# Supplementary Note: Residue Swaps in a 64-Residue Minibinder Against a TIGR03792 Family Protein

The target is a TIGR03792 family protein from the Terrabacteria group; the sequence shown may be one domain of it.

Target sequence: MSDGFRYTSDERLPVEVLVFDVAPEHVAEFLTVDHEVWTLGEAFIDGADHIPFLSKEVWLDDAHPGRITLTFVWESLDSWQQVGETTLQEALQARFDERFTHPVTLVRAYHEDSNYGIHRWSRFERTD

Starting binder sequence: SLADELDQDYIRYVAKLARLWAKDRPSEVSFEVPFKGNLVLVTVTFDDDAEITDIEAEIIERLN

This is the structural model for those sequences.
């Protein structure tokens, strides 16, 4: 096999997609505060020994200037549930709200339902 | 009803998240979810104790 690629398969990793609307002129500020508060706050939970998600990606859509899509691949449902604990979520939201004072609307969510979840089965990626 | 067909745990999770992000802790939130080839608008109502008291759903777009 050629160097510089990684392929993993036969996995059941939970996927989460959240879509928000904000005023287009506030997107850059949203992205900064989301990273510094939400991304880092969820990645580096006090007392945890590793990052609970394998990836978080933020997508922008030029056809919808104020629309922001967050995508996660979680390490496990347990990791997702640990991050989702009410106390942590409320603390991070309060920190986010202190820095980003403009309206935010969760417009759409895509997430596996508990009976028929979607999950990442495989990933092929370039490593170099 | 359409609302009864949706995954209740998932809808309740998303509703609480939407309320949290809306900042003013609104008594009603709306969001879109894909379901059975459609885009569905879900509206969730909260009481004063932040408990969900109603879930309504309406198809707003057919997905391919």
């Amino acid at each position: 096999m050629s160097d510089g690629f990684r392929y993993t398969s036969d996995e059941r990793l939970p996927v989460e997609v959240l879509v928000f609307d904000v005023a287009p002129e506030h997107v850059a500020e949203f992205l900064t505060v989301d990273h510094e508060v939400w991304t880092l706050g969820e990645a580096f939970i006090d007392g945890a020994d590793h990052i609970p998600f394998l990836s978080k990606e933020v997508w922008l859509d030029d056809a919808h200037p104020g629309r922001i899509t967050l995508t996660f691949v979680w390490e496990s449902l347990d990791s997702w549930q640990q991050v989702g604990e009410t106390t942590l979520q409320e603390a991070l939201q309060a920190r986010f709200d202190e820095r980003f004072t403009h309206p935010v609307t969760l417009v759409r969510a895509y997430h596996e339902d508990s009976n028929y979840g979607i999950h990442r089965w495989s990933r092929f990626e370039r490593t170099d | 009803s359409l609302a009864d067909e949706l995954d209740q745990d998932y809808i309740r999770y998303v509703a609480k998240l939407a309320r949290l992000w809306a900042k003013d802790r609104p008594s009603e939130v709306s969001f879109e979810v894909p379901f059975k080839g459609n885009l569905v608008l879900v509206t969730v109502t909260f009481d004063d104790d932040a408990e969900i008291t109603d879930i309504e759903a309406e198809i707003i777009e057919r997905l391919n």

## The site and the starting interface

Nothing here was measured: the structures and the binding outcomes alike are computed. Whether any of these designs binds in reality is unknown.

The target offers a mixed surface. Its helices contribute Trp38, Trp80, Gln89, Gln93, Phe96 and Asp97; its strands contribute Leu18, Phe20 and the run from Leu106 to His111; its loops add Phe100 to Val104 and Asp113 to Gly117.

The binder meets this surface mainly with its second helix and first strand. On the helix, Tyr10 packs against target Ala109 and His111, Tyr13 lies on Trp80, Leu17 sits against Leu18 and Leu106, and Trp21 fills a largely aromatic pocket that includes Phe20, Trp38 and Phe96. Just past the helix, Lys23 forms a salt bridge with Asp97. On the strand, Glu32 pairs backbone to backbone with Val107 and Ala109 and forms a salt bridge with Arg108, while Pro34 rests on Tyr110.

Each candidate below is built from the running best at that point and compared with it.

## Asp7→His

Asp7 lies in a binder loop close to target Asp113, so two negative charges face each other. The swap replaces the acid with an aromatic, largely neutral imidazole.

Asp7→His is predicted to leave the hold of the binder on the target, versus the running best, about as it was. His7 packs on target Tyr116 in the model. Relief of the like-charge contact and a new aromatic neighbor evidently add little here, perhaps because the loop sits at the edge of the interface. The starting design remains the running best.

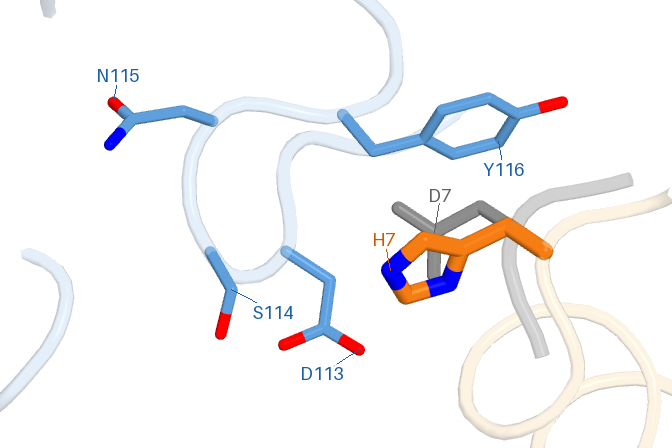
Close-up of Asp7→His near target Asp113, Ser114, Asn115 and Tyr116, with the old side chain in gray, the new one in orange and the target's residues in blue. Each close-up shows one of several predicted models, with close polar atoms joined by dashes; some don't hold up in repeat predictions, and the text doesn't count them.

## Ala18→Phe

Ala18, on the second helix, packs its small methyl group on target Leu106. Phenylalanine keeps the position hydrophobic but makes it far bulkier.

It is Ala18→Phe that is being evaluated, and the resulting binder is predicted to be looser on the target than the running best. The modelled pose is too uncertain to yield new contacts. A likely reason is size: a helix face that fits closely with alanine may have no room for an aromatic ring. Ala18 stays.

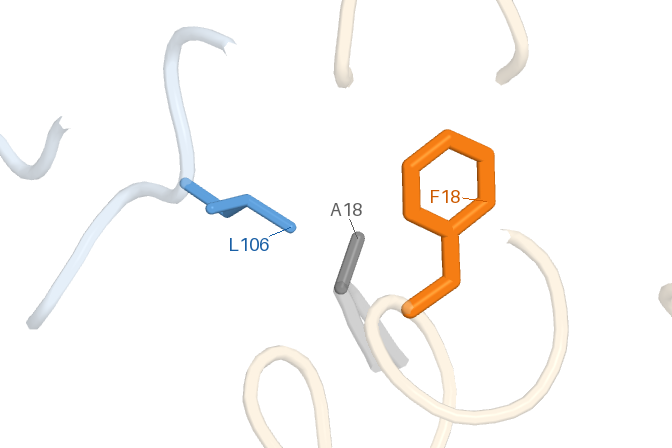
Close-up of Ala18→Phe beside target Leu106.

## Tyr13→Glu + Ala18→Val

Two helix positions change together. Tyr13 hydrogen-bonds to target Glu16 and packs on Trp80; Ala18 again touches Leu106. The first swap trades an aromatic side chain for an acid, and the second adds modest bulk.

Scored the double variant; predicted verdict: strongly detrimental. No contacts can be read reliably from its model. Glu13 would place a negative charge near target Glu16 and give up the aromatic surface facing Trp80, which plausibly hurts, but the pair does not show how much Val18 contributes. Neither swap is carried forward.

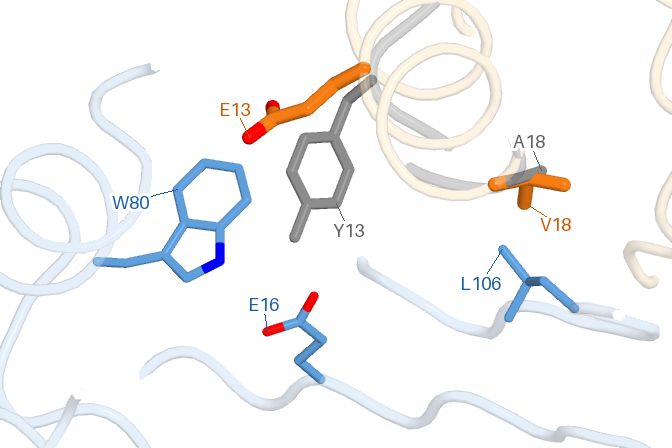
Close-up of Tyr13→Glu + Ala18→Val, laid onto the earlier design's pose, with target Glu16, Trp80 and Leu106.

## Leu20→Ser

Leu20, on the same helix, packs on target Gln93. Serine is smaller and polar.

Substitution Leu20→Ser; predicted standing against the running best: roughly matches it. Ser20 still packs on Gln93 and gains a hydrogen bond to Asp97. Elsewhere, Leu17 loses its contacts with Leu18 and Leu106, while Tyr10 exchanges its hydrogen bond to the Ala109 backbone for packing on Trp80. The new polar contact may offset the lost hydrophobic surface. The running best keeps Leu20.

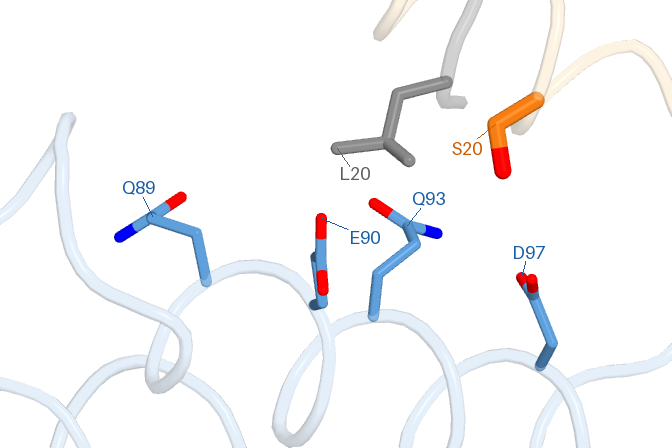
Close-up of Leu20→Ser with target Gln89, Glu90, Gln93 and Asp97.

## Asp9→Thr + Ala22→Val + Glu32→Gln

Asp9 has no steady target contact, and Ala22 only grazes Val104. Glu32 does much more, combining strand pairing with Val107 and Ala109 and a salt bridge to Arg108. Glutamine is close to glutamate in size but carries no charge.

All told, the triple variant is predicted to bind the target far more weakly. Its modelled pose is not dependable enough to describe. Losing the charge opposite Arg108 is a reasonable suspect, though the three swaps cannot be separated. All three are dropped.

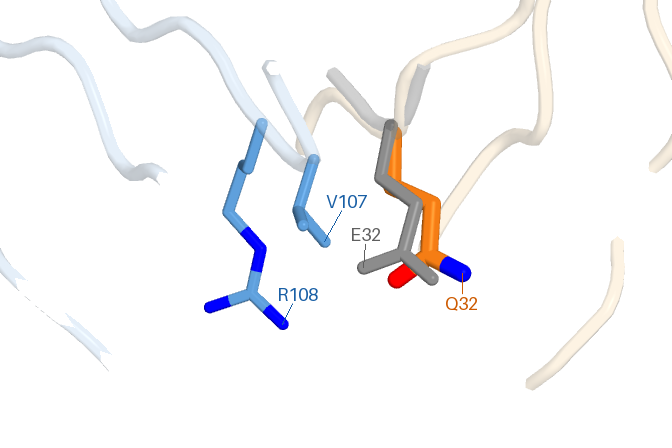
Close-up of Glu32→Gln, laid onto the earlier design's pose, with target Val107 and Arg108.

## Asp7→Ser + Glu32→Pro

Asp7 is again the loop acid near target Asp113, here exchanged for a small neutral residue. Glu32, with its strand pairing and its salt bridge to Arg108, becomes proline.

Upon Asp7→Ser + Glu32→Pro, the complex with the target is predicted to form less readily. The new contacts remain unresolved. Proline has neither a charge for Arg108 nor a backbone N–H for strand pairing, so it probably suits position 32 poorly; the share owed to Ser7 is unknown. The running best is unchanged.

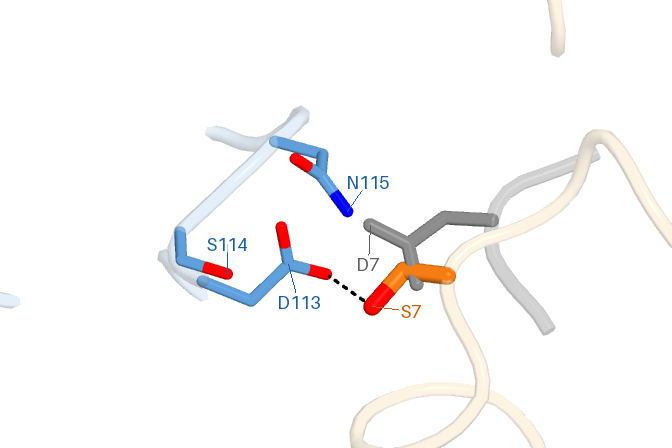
Close-up of Asp7→Ser with target Asp113, Ser114 and Asn115.

## Glu32→Lys

This candidate tests position 32 alone. The side chain that forms the salt bridge with target Arg108 has its charge reversed.

Glu32→Lys is predicted to leave the hold of the binder on the target, versus the running best, looser. The model gives no trustworthy contacts for Lys32. Simple electrostatics offers an explanation: a positive side chain would be repelled by Arg108 where a negative one is attracted. Glu32 is retained.

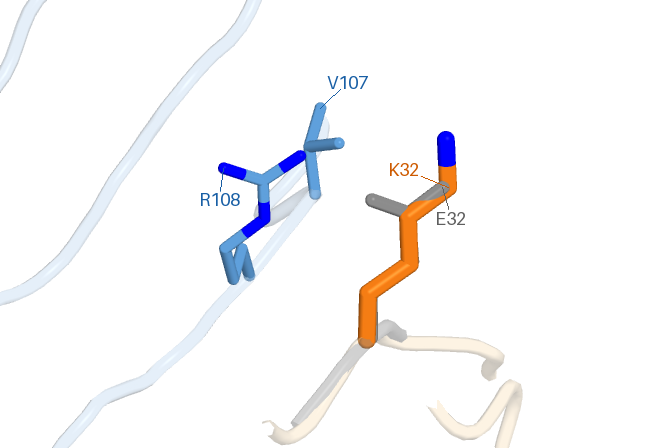
Close-up of Glu32→Lys, laid onto the earlier design's pose, with target Val107 and Arg108.

## Asn38→Asp + Leu39→Met

Both positions are on the binder's second strand. Asn38 has no steady target contact, and Leu39 only brushes Arg108.

It is Asn38→Asp + Leu39→Met that is being evaluated, and the resulting binder is predicted to be tighter on the target than the running best. Met39 now packs on Arg108, while Asp38 still has no steady contact. Methionine's longer, flexible side chain may cover Arg108 better, but the two swaps are not tested apart. Both are carried forward, and this candidate becomes the running best.

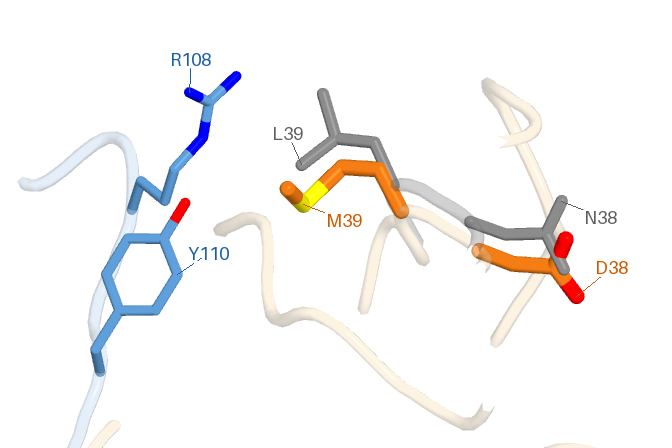
Close-up of Asn38→Asp + Leu39→Met with target Arg108 and Tyr110.

## Asp7→Gln + Leu20→Phe + Lys23→Asn

In the new running best, Asp7 makes a backbone hydrogen bond to target Tyr116 and packs on it. Leu20 packs on Gln93. Lys23 forms a salt bridge with Asp97, hydrogen-bonds to the backbone of Phe100 and packs on Phe100 and His102.

Scored the triple variant; predicted verdict: heavily detrimental. Its contacts cannot be assigned with confidence. Asparagine is shorter than lysine and uncharged, so the loss of the salt bridge to Asp97 is a plausible contributor, with the added bulk of Phe20 another possibility. All three swaps are discarded.

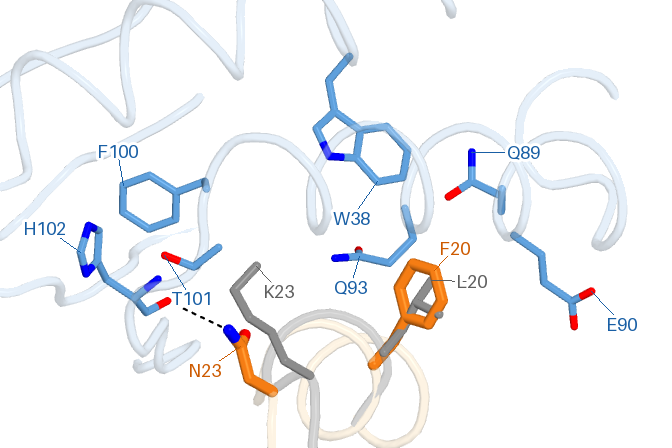
Close-up of Leu20→Phe + Lys23→Asn with target Trp38, Gln89, Glu90, Gln93, Phe100, Thr101 and His102.

## Leu17→Lys

Leu17, in the middle of the second helix, packs on target Leu18 and Leu106. Lysine replaces this hydrophobic side chain with a long, positively charged one.

Substitution Leu17→Lys; predicted standing against the running best: outperforms it by a wide margin. Lys17 hydrogen-bonds to target Gln89 and Gln93. Nearby, Trp21 shifts its contacts, giving up Phe30, Trp38 and Phe96 for packing on Leu106 and a backbone pairing with Val104, and Tyr10 gains packing on Ala109. The likely gain is polar partners for two glutamines that leucine could not satisfy. Lys17 is kept, and this candidate is the running best.

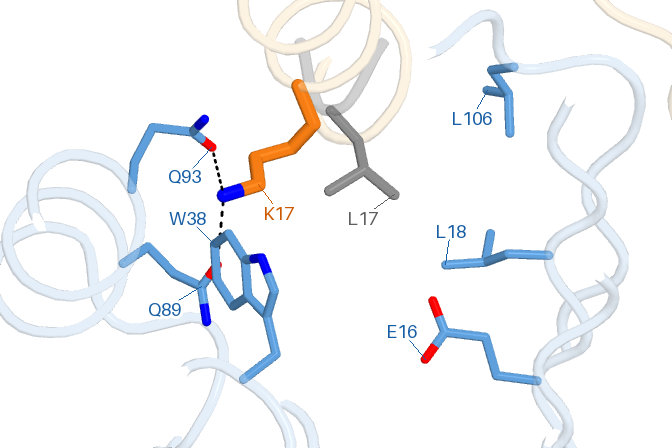
Close-up of Leu17→Lys with target Glu16, Leu18, Trp38, Gln89, Gln93 and Leu106.

## Asp24→Glu

Asp24 sits in the loop after the second helix without a steady target contact. Glutamate keeps the charge and adds one methylene.

All told, the Asp24→Glu variant is predicted to bind the target about equally well. Glu24 merely grazes Pro103. With the charge unchanged and so slight a contact, little difference would be expected. Asp24 remains in the running best.

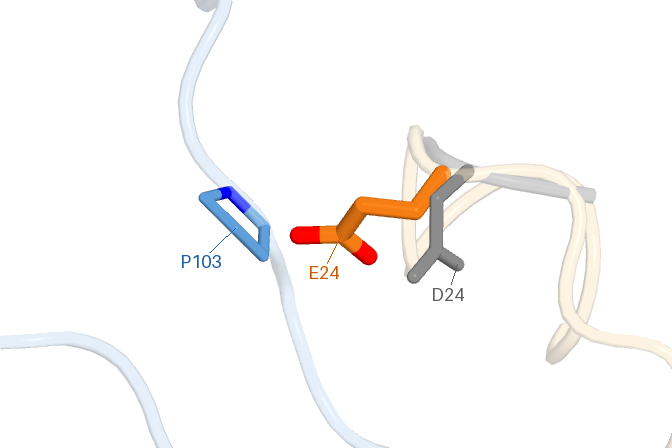
Close-up of Asp24→Glu with target Pro103.

## Glu32→Ser + Pro34→Asn

Both swaps fall on the first strand. Glu32 pairs with target Val107 and Ala109 and forms its salt bridge with Arg108; Pro34 packs on Tyr110.

Upon Glu32→Ser + Pro34→Asn, the complex with the target is predicted to form far less readily. Ser32 keeps the backbone pairing but loses the salt bridge and the packing on Arg108. Asn34 still packs on Tyr110 and adds a hydrogen bond to Arg108. Retained pairing evidently does not rescue this pair, which suggests that the charge at position 32 matters, although Asn34 may share the blame. Both original residues stay.

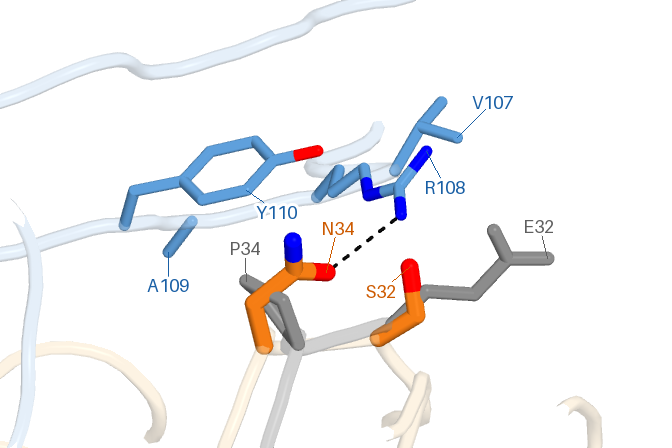
Close-up of Glu32→Ser + Pro34→Asn with target Val107, Arg108, Ala109 and Tyr110.

## Leu6→Ile + Tyr10→Trp + Asp24→Glu

Leu6, on the first helix, and Asp24 have no steady target contact. Tyr10 hydrogen-bonds to target Glu16 and packs on Trp80, Ala109 and His111; tryptophan offers a larger aromatic surface.

Leu6→Ile + Tyr10→Trp + Asp24→Glu is predicted to leave the hold of the binder on the target, versus the running best, tighter. Trp10 loses the hydrogen bond to Glu16 but packs on Trp80, Ala109, Tyr110, His111 and Tyr116. Ile6 packs on Tyr116 and makes a backbone hydrogen bond to it, and Gln8 and Ile11 also reach that tyrosine. Met39, however, no longer packs on Arg108. Broader aromatic coverage is the probable source of the gain, though Trp10 and Ile6 are not separated. All three swaps are carried forward into the new running best.

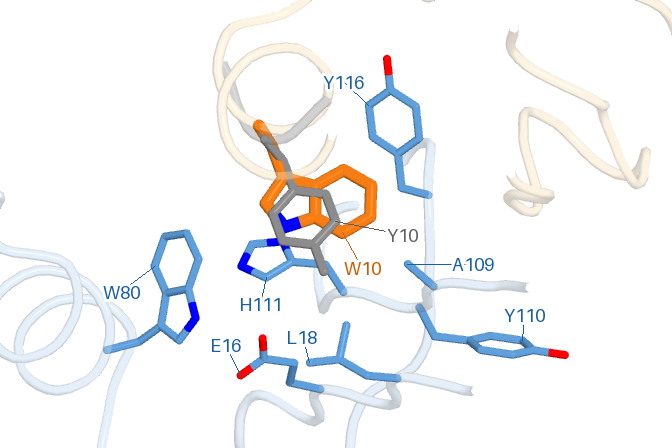
Close-up of Tyr10→Trp with target Glu16, Leu18, Trp80, Ala109, Tyr110, His111 and Tyr116.

## Trp10→Phe + Ala22→Asn + Asp49→Lys

Trp10 spans the aromatic patch just described. Ala22 pairs backbone to backbone with target Val104, and Asp49 has no steady target contact.

It is Trp10→Phe + Ala22→Asn + Asp49→Lys that is being evaluated, and the resulting binder is predicted to be much looser on the target than the running best. The whole pose shifts. Phe10 keeps Ala109, Tyr110 and His111 but loses Trp80 and Tyr116; Asn22 only grazes Val104; Ile6 and Gln8 leave Tyr116; and Asp7 returns to the like charge of Asp113. The smaller ring may cover too little surface, but the swaps at positions 22 and 49 cloud the comparison. None is kept.

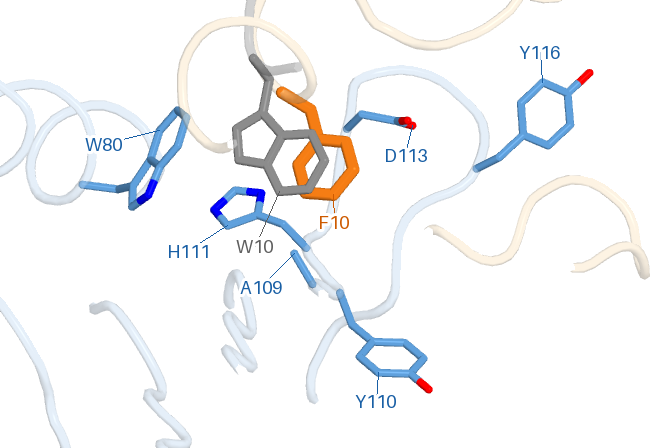
Close-up of Trp10→Phe with target Trp80, Ala109, Tyr110, His111, Asp113 and Tyr116.

## Leu20→Asn + Ala22→Trp

Leu20 packs on target Gln93, and Ala22 makes its backbone pairing with Val104. One swap introduces a polar amide, the other a very large aromatic group.

Scored the double variant; predicted verdict: severely detrimental. The model settles on no reliable contacts. Bulk at position 22 may push the helix end away from Val104, but Asn20 changes at the same time. Leu20 and Ala22 are retained.

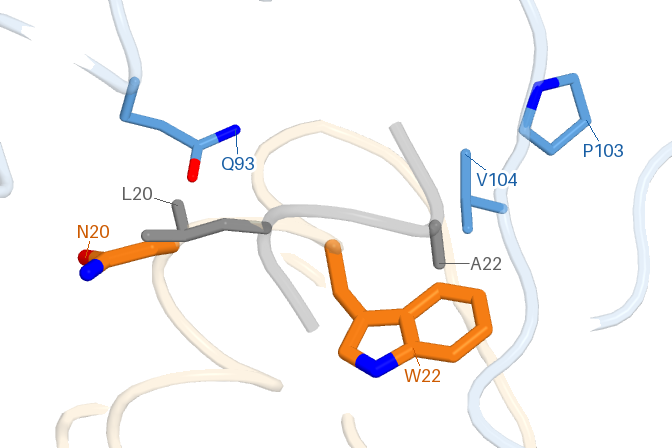
Close-up of Leu20→Asn + Ala22→Trp, laid onto the earlier design's pose, with target Gln93, Pro103 and Val104.

## Lys36→Tyr

Lys36, in the loop after the first strand, pairs backbone to backbone with target Asn115. Tyrosine brings an aromatic ring in place of a charged chain.

Substitution Lys36→Tyr; predicted standing against the running best: about level with it. Tyr36 packs on Tyr116, but the pairing with Asn115 disappears, and Ile6 and Gln8 lose their contacts with Tyr116. Tyr13 gains a hydrogen bond to Gln89. The new aromatic contact probably just replaces what is lost. Lys36 stays.

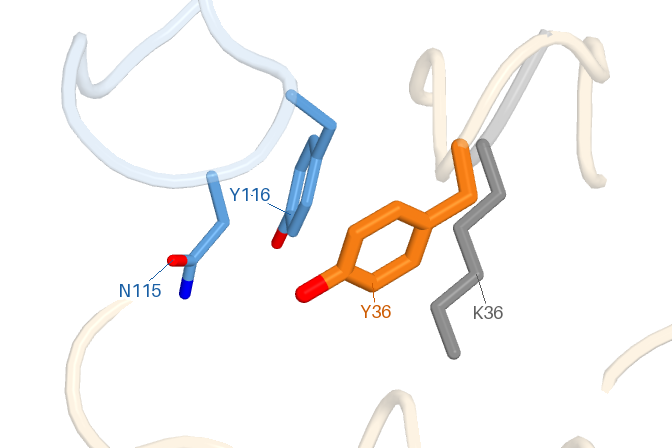
Close-up of Lys36→Tyr with target Asn115 and Tyr116.

## Ile6→Asp + Leu20→Met

Ile6 packs on target Tyr116 and makes a backbone hydrogen bond to it. Leu20 packs on Gln93. The swaps place an acid at the first position and a flexible hydrophobic residue at the second.

All told, the double variant is predicted to bind the target more weakly. Asp6 has no steady contact, whereas Met20 still packs on Gln93. Gln8 also leaves Tyr116, and Lys17 loses its hydrogen bond to Gln93. A charged residue is a poor replacement for hydrophobic packing on Tyr116, so Asp6 is the likelier cause, though not an isolated one. Both swaps are rejected.

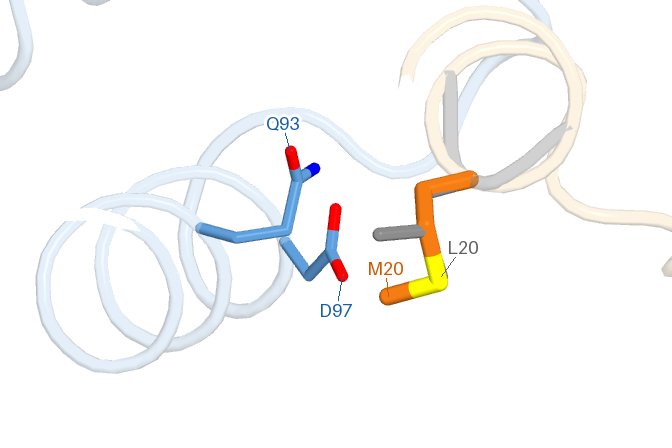
Close-up of Leu20→Met with target Gln93 and Asp97.

## The final design

The overall best is the candidate that introduced Ile6, Trp10 and Glu24 on top of Lys17, Asp38 and Met39. It is predicted to bind the target far more strongly than the starting design.

Final binder sequence: SLADEIDQDWIRYVAKKARLWAKERPSEVSFEVPFKGDMVLVTVTFDDDAEITDIEAEIIERLN

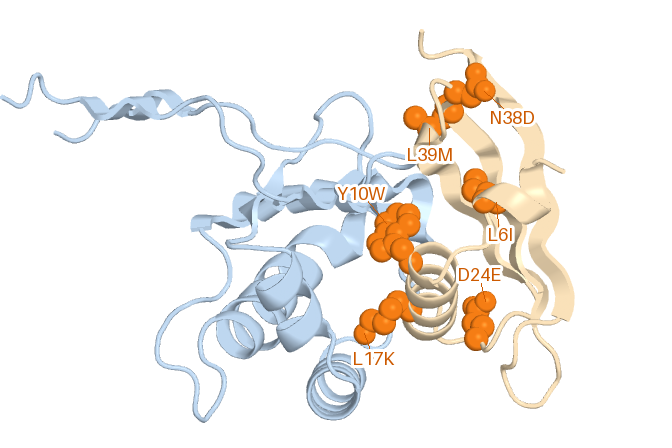
The whole final complex, with the target in pale blue, the binder in pale orange and the side chains that differ from the start shown as orange spheres.

## What this target wants from a binder

The predictions favor a helix that presents different chemistry along its length. Position 10 calls for a broad aromatic side chain to cover target Trp80, Ala109, Tyr110, His111 and Tyr116; tryptophan serves in the best design, though its benefit is never isolated. Position 17 has the clearest single-swap lesson: a long side chain able to hydrogen-bond is favored over leucine beside Gln89 and Gln93. Position 18 should stay small against Leu106, since phenylalanine alone weakens predicted binding. Position 22 also seems to need alanine near Val104, but every alternative there came with other swaps. Position 20 is more forgiving, as serine alone is tolerated.

On the first strand, position 32 should carry a negative charge for Arg108 within a backbone that can pair with Val107 and Ala109. Lysine alone is unfavorable, and glutamine, proline and serine all appear only in weaker combinations. Lys23, facing Asp97, is best left in place, though its replacement was never tested alone.

Around Tyr116, hydrophobic contact from position 6 looks useful and an acid there looks unwise, both with the doubt that attaches to combined swaps. Positions 7, 24 and 36 tolerate the single swaps tried and offer little gain by themselves. Above all, the predictions favor matching charge to Arg108 and Asp97, giving the glutamines polar partners, and avoiding bulk where the helix packs closely.